Biochemist: The target is an FMN-binding protein from Bacteroidota, possibly just one domain of it, and the binder is an 84-residue minibinder.

Target sequence: MKSLIILLVCITSLLTNSQSDYEVDYKPRLLLKELDDRSCREDFELRELKLPDTLAGIYRIYGKFFEVICNEKRISTVYIGRVYCCRAGGCVNQFVKESEADFEYFDYFILFGLHNKISSVRIYNYAATHGQEITAKGWLNQFTGFDGTRSLRVGKEIDSVSGATISVNGLVADVQEKTAILRKTELSYRLQE

Starting binder: MKKKANRLLNELLDLISEINWIAYITDNEDIKEALEAIGKSKQKELDALDKIVKESDDEDLHKAVADILEEQIAAAKKIIKAVT

In silico complex, binder last:
């Protein structure tokens, strides 16, 4: 009894700790603003879109897909998640050492529009020492219209950013991966119907 | 009052986005570094104020947040004007 109560308290403290910087925020203000710009006010619902088991075991995913329900209508799909960045000078071999949990990362979302083409990509939490400029809307607009049928290459379809190579490469790779996962997930659910 | 606070949060987000964009396109490295620091600082304050608005229904607290946001918006506009 007491051991279970202590465990529940510890879990609750970890989940509700003021150090929420360690957890992905699945309702960031920037998403609320983007939805408001699309006439979807504060009374929206994010309904998690679970990945099929066949896909969930293949990919390393630090985030979640949601259906966006606005005024009782599904208006889009959103992916909200984290991209981990290597420190300057390369990736650290030991990724999971609490005293070295200074891994740089950023949290972002992809709003998918009609036919799962990207409507918006926004970074809402940038926890890295360099490359903050990739959070700029003008640069992120380069992802608009991407549908996963072509590659996105840094220096070709997506501009490089001096001093932000690791973050740019990480974002470009993750956007492509999550777009592909969404397409596969929707196809998988249709075939089950 | 919550509705006003949310509107001001969204307005400040637009200004922070503009500051970050100006930092991206600016060639002067000292100005770029300063704008990056300003953008980070304003984002942290915005996140804290947003958390207050999301976690409380206290109308007096929402009014205080709105007052702070108006000051932050005015400061952000002055910075943008000074560097453009």
């Amino acid at each position: 009894m007491k051991s279970l109560i202590i465990l529940l308290v510890c879990i609750t403290s970890l989940l509700t700790n003021s150090q929420s910087d360690y957890e992905v925020d699945y309702k960031p203000r920037l998403l609320l603003k983007e939805l408001d710009d699309r006439s979807c006010r504060e009374d929206f619902e994010l309904r998690e879109l679970k990945l099929p088991d066949t896909l969930a075991g293949i990919y390393r995913i630090y985030g979640k897909f949601f259906e966006v329900i606005c005024n009782e209508k599904r208006i889009s799909t959103v992916y909200i998640g984290r991209v981990y960045c290597c420190r300057a000078g390369g990736c650290v071999n030991q990724f999971v050492k609490e005293s070295e949990a200074d891994f740089e990362y950023f949290d972002y979302f992809i709003l998918f529009g009609l036919h799962n083409k990207i409507s918006s990509v926004r970074i809402y939490n940038y926890a890295a020492t360099h490359g903050q400029e990739i959070t700029a809307k003008g640069w992120l607009n380069q992802f608009t219209g991407f549908d996963g049928t072509r590659s996105l290459r840094v220096g070709k379809e997506i501009d490089s950013v001096s001093g932000a190579t690791i973050s740019v490469n990480g974002l470009v790779a993750d956007v492509q991966e999550k777009t592909a996962i969404l397409r596969k997930t929707e196809l998988s659910y249709r075939l089950q119907e | 009052m919550k509705k006003k606070a949310n509107r001001l949060l969204n307005e400040l987000l637009d200004l922070i986005s503009e500051i970050n964009w100006i930092a991206y396109i600016t060639d002067n490295e000292d100005i770029k570094e300063a704008l990056e620091a300003i953008g980070k600082s304003k984002q942290k304050e915005l996140d804290a104020l947003d958390k207050i608005v999301k976690e409380s229904d206290d109308e007096d607290l929402h009014k205080a947040v709105a007052d702070i946001l108006e000051e932050q918006i005015a400061a952000a506009k002055k910075i943008i004007k000074a560097v453009t």

How does the starting design sit?

Structural biologist: It uses its first two helices. On helix 1, Leu9 and Leu13 lie against the target's Arg29, while Trp21 rests on target Ala136, Gly138 and Trp139. Helix 2 also reaches Arg29, along with the target's Lys27 and Gln132. All the structures and outcomes here are computed predictions, untested by experiment.

Biochemist: A74D changes an alanine on binder helix 3 that has no stable contact with the target. What does it do to binding?

Structural biologist: Nothing notable; predicted binding holds steady. The aspartate finds no lasting partner either, which probably explains why. The starting design remains the running best.

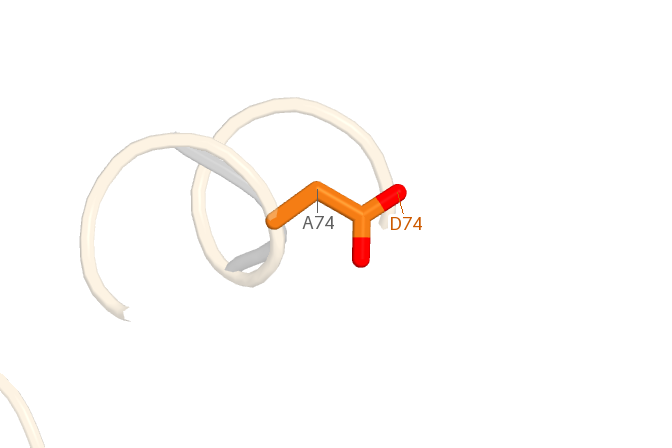
A74D, with the old side chain gray and the new one orange; target residues, blue in close-ups, are too distant to appear. Dashes in these pictures mark polar contacts in a single prediction; a bond that most other predictions lack is treated as absent in the text.

Biochemist: Asp50, on binder helix 2, lies against target Arg29 and forms a salt bridge with it. Does the D50R variant bind less well than the running best?

Structural biologist: Yes, far less well in the prediction, and it cannot be placed reliably on the target. Reversing the charge probably turns attraction to Arg29 into repulsion. Asp50 stays.

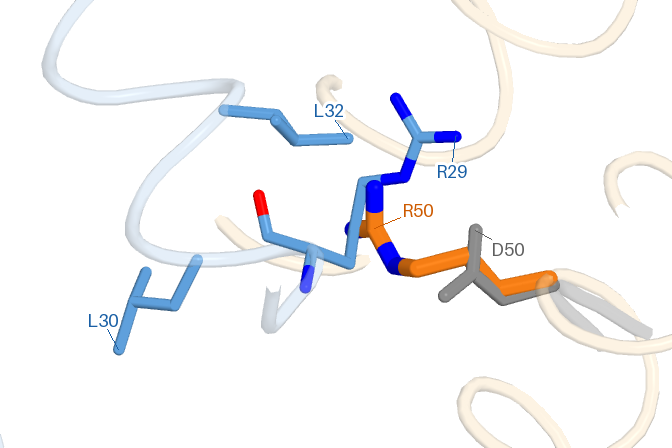
D50R overlaid on the earlier pose, beside target Arg29, Leu30 and Leu32.

Biochemist: Asp14, on binder helix 1, touches target Lys33 and pairs with its charge. What verdict would you give D14N?

Structural biologist: Unfavourable; predicted binding drops sharply, and no dependable pose emerges. Asparagine is about the same size but neutral, so the lost charge is the likely cause. Asp14 is kept.

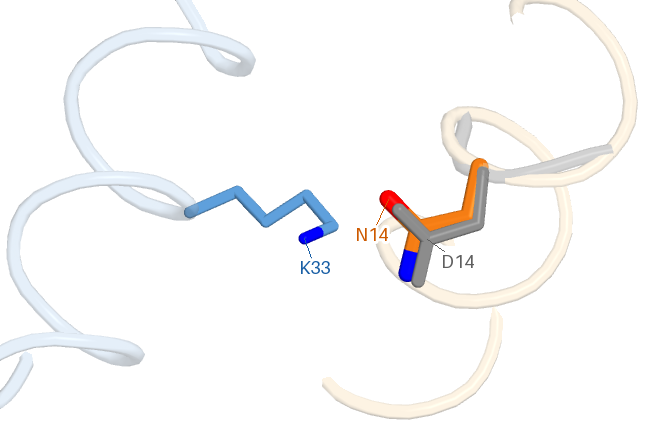
D14N overlaid on the earlier pose, beside target Lys33.

Biochemist: D50I puts isoleucine in place of the aspartate paired with target Arg29. Is that a gain, a loss or neutral?

Structural biologist: A large predicted loss, with the binder's placement uncertain. Isoleucine could lean on the arginine's carbon chain, but hydrophobic contact apparently cannot replace the salt bridge. The substitution is dropped.

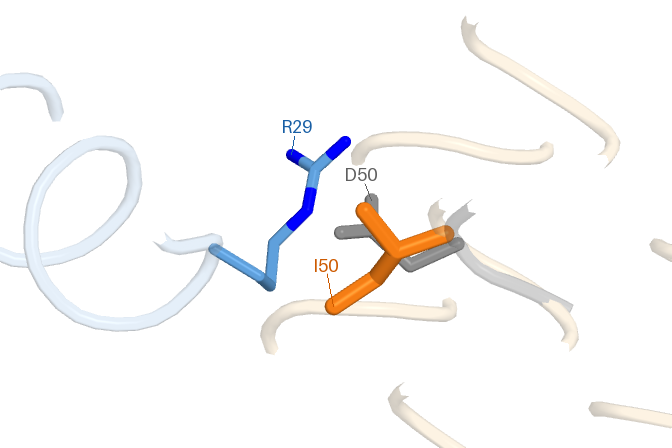
D50I overlaid on the earlier pose, beside target Arg29.

Biochemist: Ser17, on binder helix 1, only grazes target Arg122 and Lys137. Is S17D likely to harm binding?

Structural biologist: No, it is predicted to help greatly. Asp17 forms a salt bridge with Arg122 and a hydrogen bond to the backbone of Lys137. A carboxylate reaches farther than serine's hydroxyl and complements this basic patch, which plausibly turns a glancing contact into an anchor. This design becomes the running best.

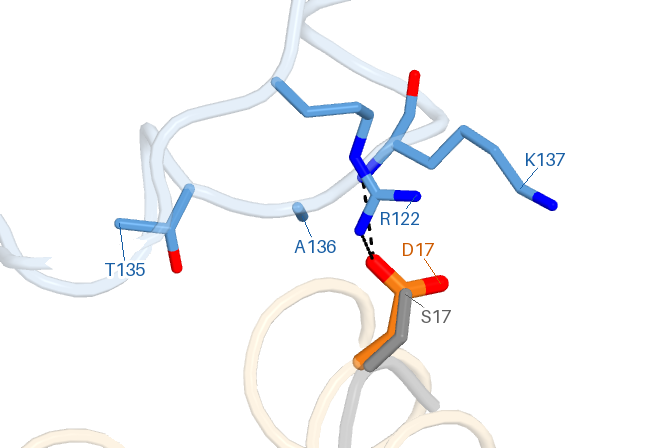
S17D with target Arg122, Thr135, Ala136 and Lys137.

Biochemist: In that design, Tyr24 on binder helix 1 rests against target Glu133 and Trp139 and hydrogen-bonds to target Asp159. What does Y24H do?

Structural biologist: Little; computed binding is about the same. His24 gives up Trp139 and Asp159 but stays against Glu133 and hydrogen-bonds to it. Binder Lys32 gains a salt bridge with Glu133, while binder Lys40 loses a hydrogen bond to the backbone of target Thr129. The gains and losses may cancel, and Tyr24 stays.

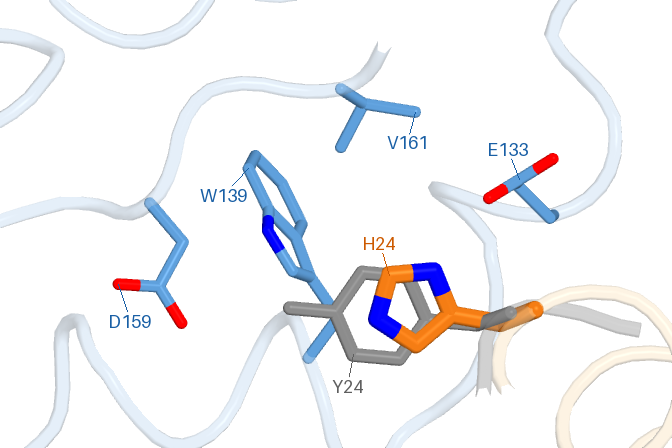
Y24H with target Glu133, Trp139, Asp159 and Val161.

Biochemist: Lys40, on binder helix 2, touches target Gln132 and hydrogen-bonds to the target backbone at Ala128 and Thr129. Does K40R bind less well than the running best?

Structural biologist: No, about as well, as modelled. Arg40 only brushes Thr129 and Gln132, while binder Asp17 settles against target Lys137. Either that compensates or the lysine's hydrogen bonds contribute little. Lys40 is retained.

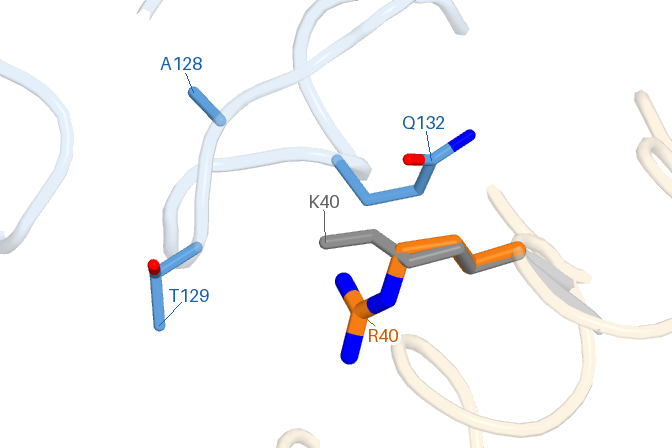
K40R with target Ala128, Thr129 and Gln132.

Biochemist: What is your verdict on D50Y, which swaps the aspartate bridging to target Arg29 for an aromatic residue?

Structural biologist: Unfavourable; expected binding falls a long way, and there is no trustworthy pose to inspect. Tyrosine can stack with arginine, but like the other replacements so far it lacks the negative charge this position seems to need. Asp50 remains.

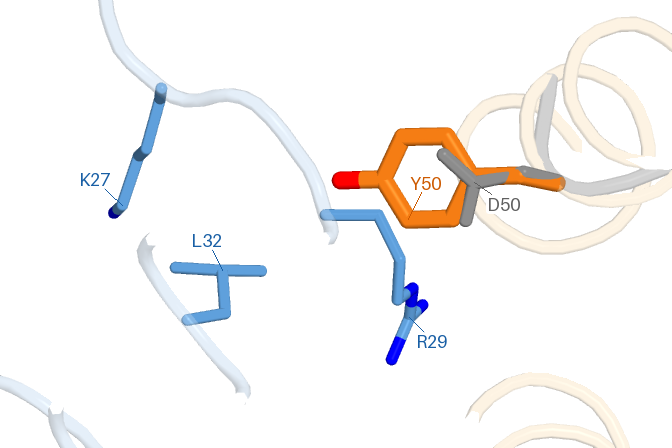
D50Y overlaid on the earlier pose, beside target Lys27, Arg29 and Leu32.

Biochemist: Binder Asp17 holds target Arg122 and the backbone of target Lys137. Would you label D17Q a gain, a loss or neutral?

Structural biologist: A large loss in predicted binding. The binder shifts, and Gln17 merely skims target Leu30. Binder Asn10 gains a hydrogen bond to target Arg29, but binder Asn20 lets go of target Thr135, and binder Lys40 of target Thr129 and Gln132. The short, charged aspartate seems to help hold the surrounding interface in place, and it is kept.

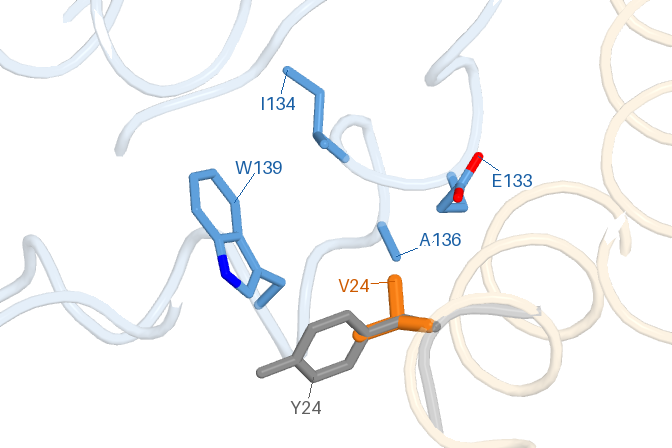
D17Q with target Leu30, Arg122 and Lys137.

Biochemist: That skips a design. Between D50Y and D17Q comes Y24V, made from the same running best, where binder Tyr24 contacts target Glu133, Trp139 and Asp159. Is it likely to be harmful?

Structural biologist: Yes, predicted binding is far weaker. Val24 touches only Glu133. Binder Asp17 gains contact with target Lys137, and binder Lys40 loses its bond to target Thr129. Valine may be too short to reach Trp139, and it cannot compensate with a hydrogen bond as histidine does. Tyr24 stays.

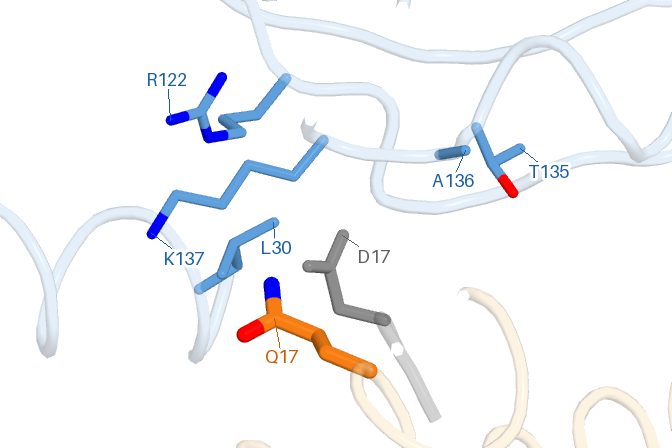
D17Q with target Leu30, Arg122, Thr135, Ala136 and Lys137.

Biochemist: Asn10, on binder helix 1, lies against target Lys33. What does N10Y do to binding?

Structural biologist: It greatly weakens predicted binding. The pose changes, with Tyr10 meeting target Lys184 and Leu191 instead. The ring may be too bulky for the original arrangement, though the contacts do not establish that. Asn10 is kept.

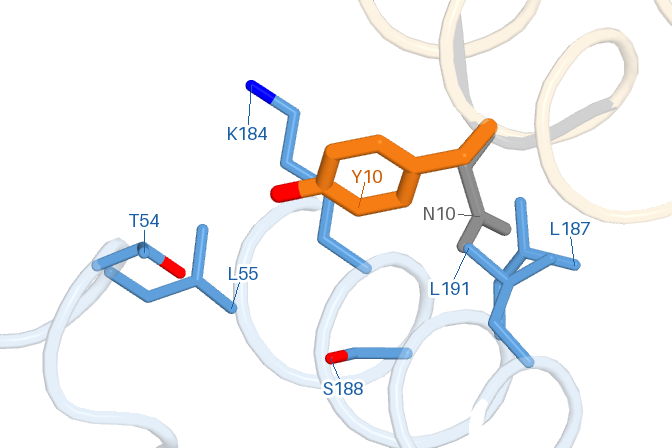
N10Y in the new pose, with target residues including Lys184, Leu187 and Leu191.

Biochemist: Y24L replaces the binder tyrosine that touches target Glu133 and Trp139 and bonds to target Asp159. Does it bind less well than the running best?

Structural biologist: No, it is predicted to bind about as well. Leu24 nestles against target Glu133, Trp139 and Val161. It reaches farther than valine, and that packing apparently makes the Asp159 bond dispensable. The running best is unchanged.

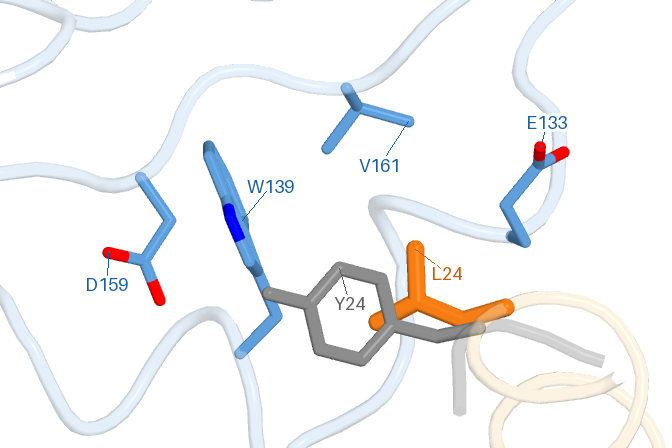
Y24L with target Glu133, Trp139, Asp159 and Val161.

Biochemist: What verdict would you give D50E, which lengthens the binder side chain paired with target Arg29?

Structural biologist: Neutral; computed binding is flat. Glu50 preserves both the packing and the salt bridge, supporting the idea that charge matters here. Binder Asn6 and Asn10 gain hydrogen bonds to Arg29, while binder Leu13 loses target Leu30 and Lys33, and binder Lys54 loses target Lys27. With no net benefit, Asp50 stays.

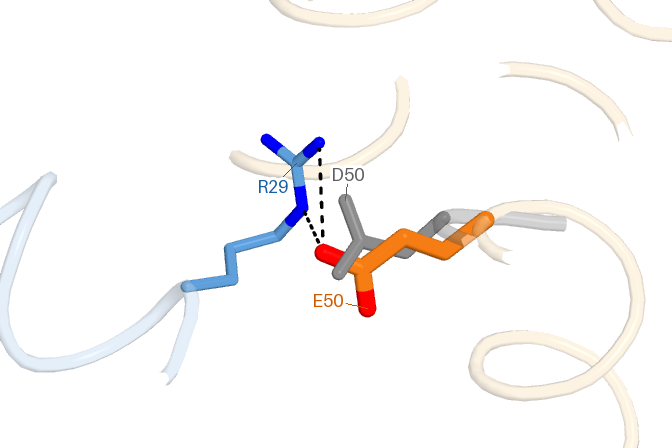
D50E with target Arg29.

Biochemist: Glu36, on binder helix 2, touches target His130 and Gln132, hydrogen-bonds to the target backbone at Gly131 and Gln132, and sits near target Glu133. Is E36S a gain, a loss or neutral?

Structural biologist: A predicted gain. Ser36 hydrogen-bonds to Glu133, probably replacing repulsion between two acids with a favourable contact. Binder Lys40 trades a backbone bond at target Thr129 for one at Tyr126, binder Asn10 bonds to target Arg29, and binder Leu13 loses target Lys33. This becomes the running best.

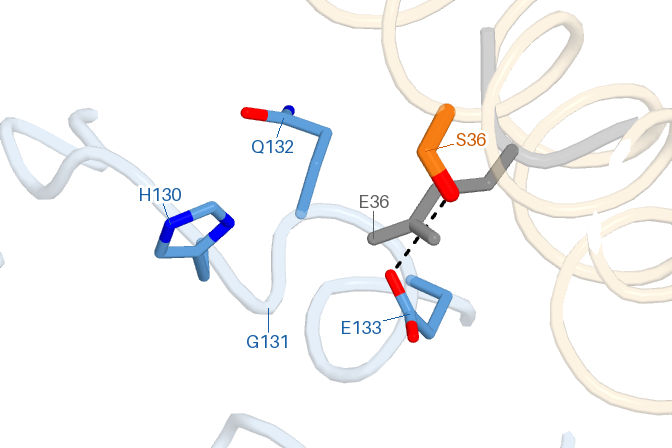
E36S with target His130, Gly131, Gln132 and Glu133.

Biochemist: Asn20, on binder helix 1, hydrogen-bonds to target Thr135 and touches target Ala136. Is N20W likely to be harmful?

Structural biologist: No, it is expected to be neutral. Trp20 spreads over target Gln132, Glu133 and Ala136. Binder Tyr24 and Ser36 lose their hydrogen bonds to the target, and binder Lys40 switches from target Tyr126 back to Thr129. Extra packing may just offset the lost polar contacts, and Asn20 is retained.

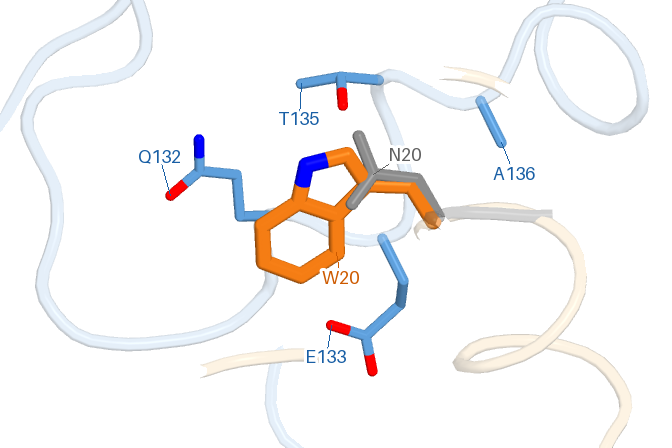
N20W with target Gln132, Glu133, Thr135 and Ala136.

Biochemist: Which design is best overall?

Structural biologist: The one carrying S17D and E36S. It is predicted to bind far better than the start, with a confidently modelled interface.

Final binder: MKKKANRLLNELLDLIDEINWIAYITDNEDIKEALSAIGKSKQKELDALDKIVKESDDEDLHKAVADILEEQIAAAKKIIKAVT

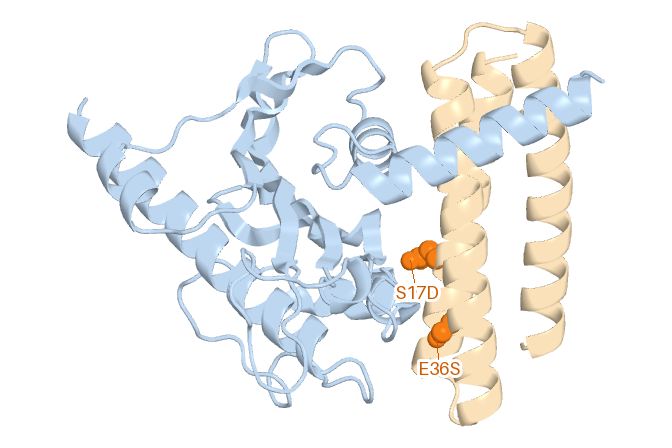
The final complex, with the target pale blue, the binder pale orange, and the S17D and E36S side chains as orange spheres.

Biochemist: So what does this target want from a binder?

Structural biologist: The predictions favour acids facing its basic residues: binder Asp14 at target Lys33, Asp17 at target Arg122, and aspartate or glutamate at binder position 50 for target Arg29. Near target Glu133, they prefer a small, neutral serine to glutamate at binder position 36. Binder position 24 accepts tyrosine, leucine or histidine, apparently needing either reach or a hydrogen bond. Binder Leu9, Leu13 and Trp21 supply packing, though no substitution probes them. The changes to avoid in the binder are removing the negative charge at 14, 17 or 50, shrinking 24 to valine, and placing tyrosine at 10.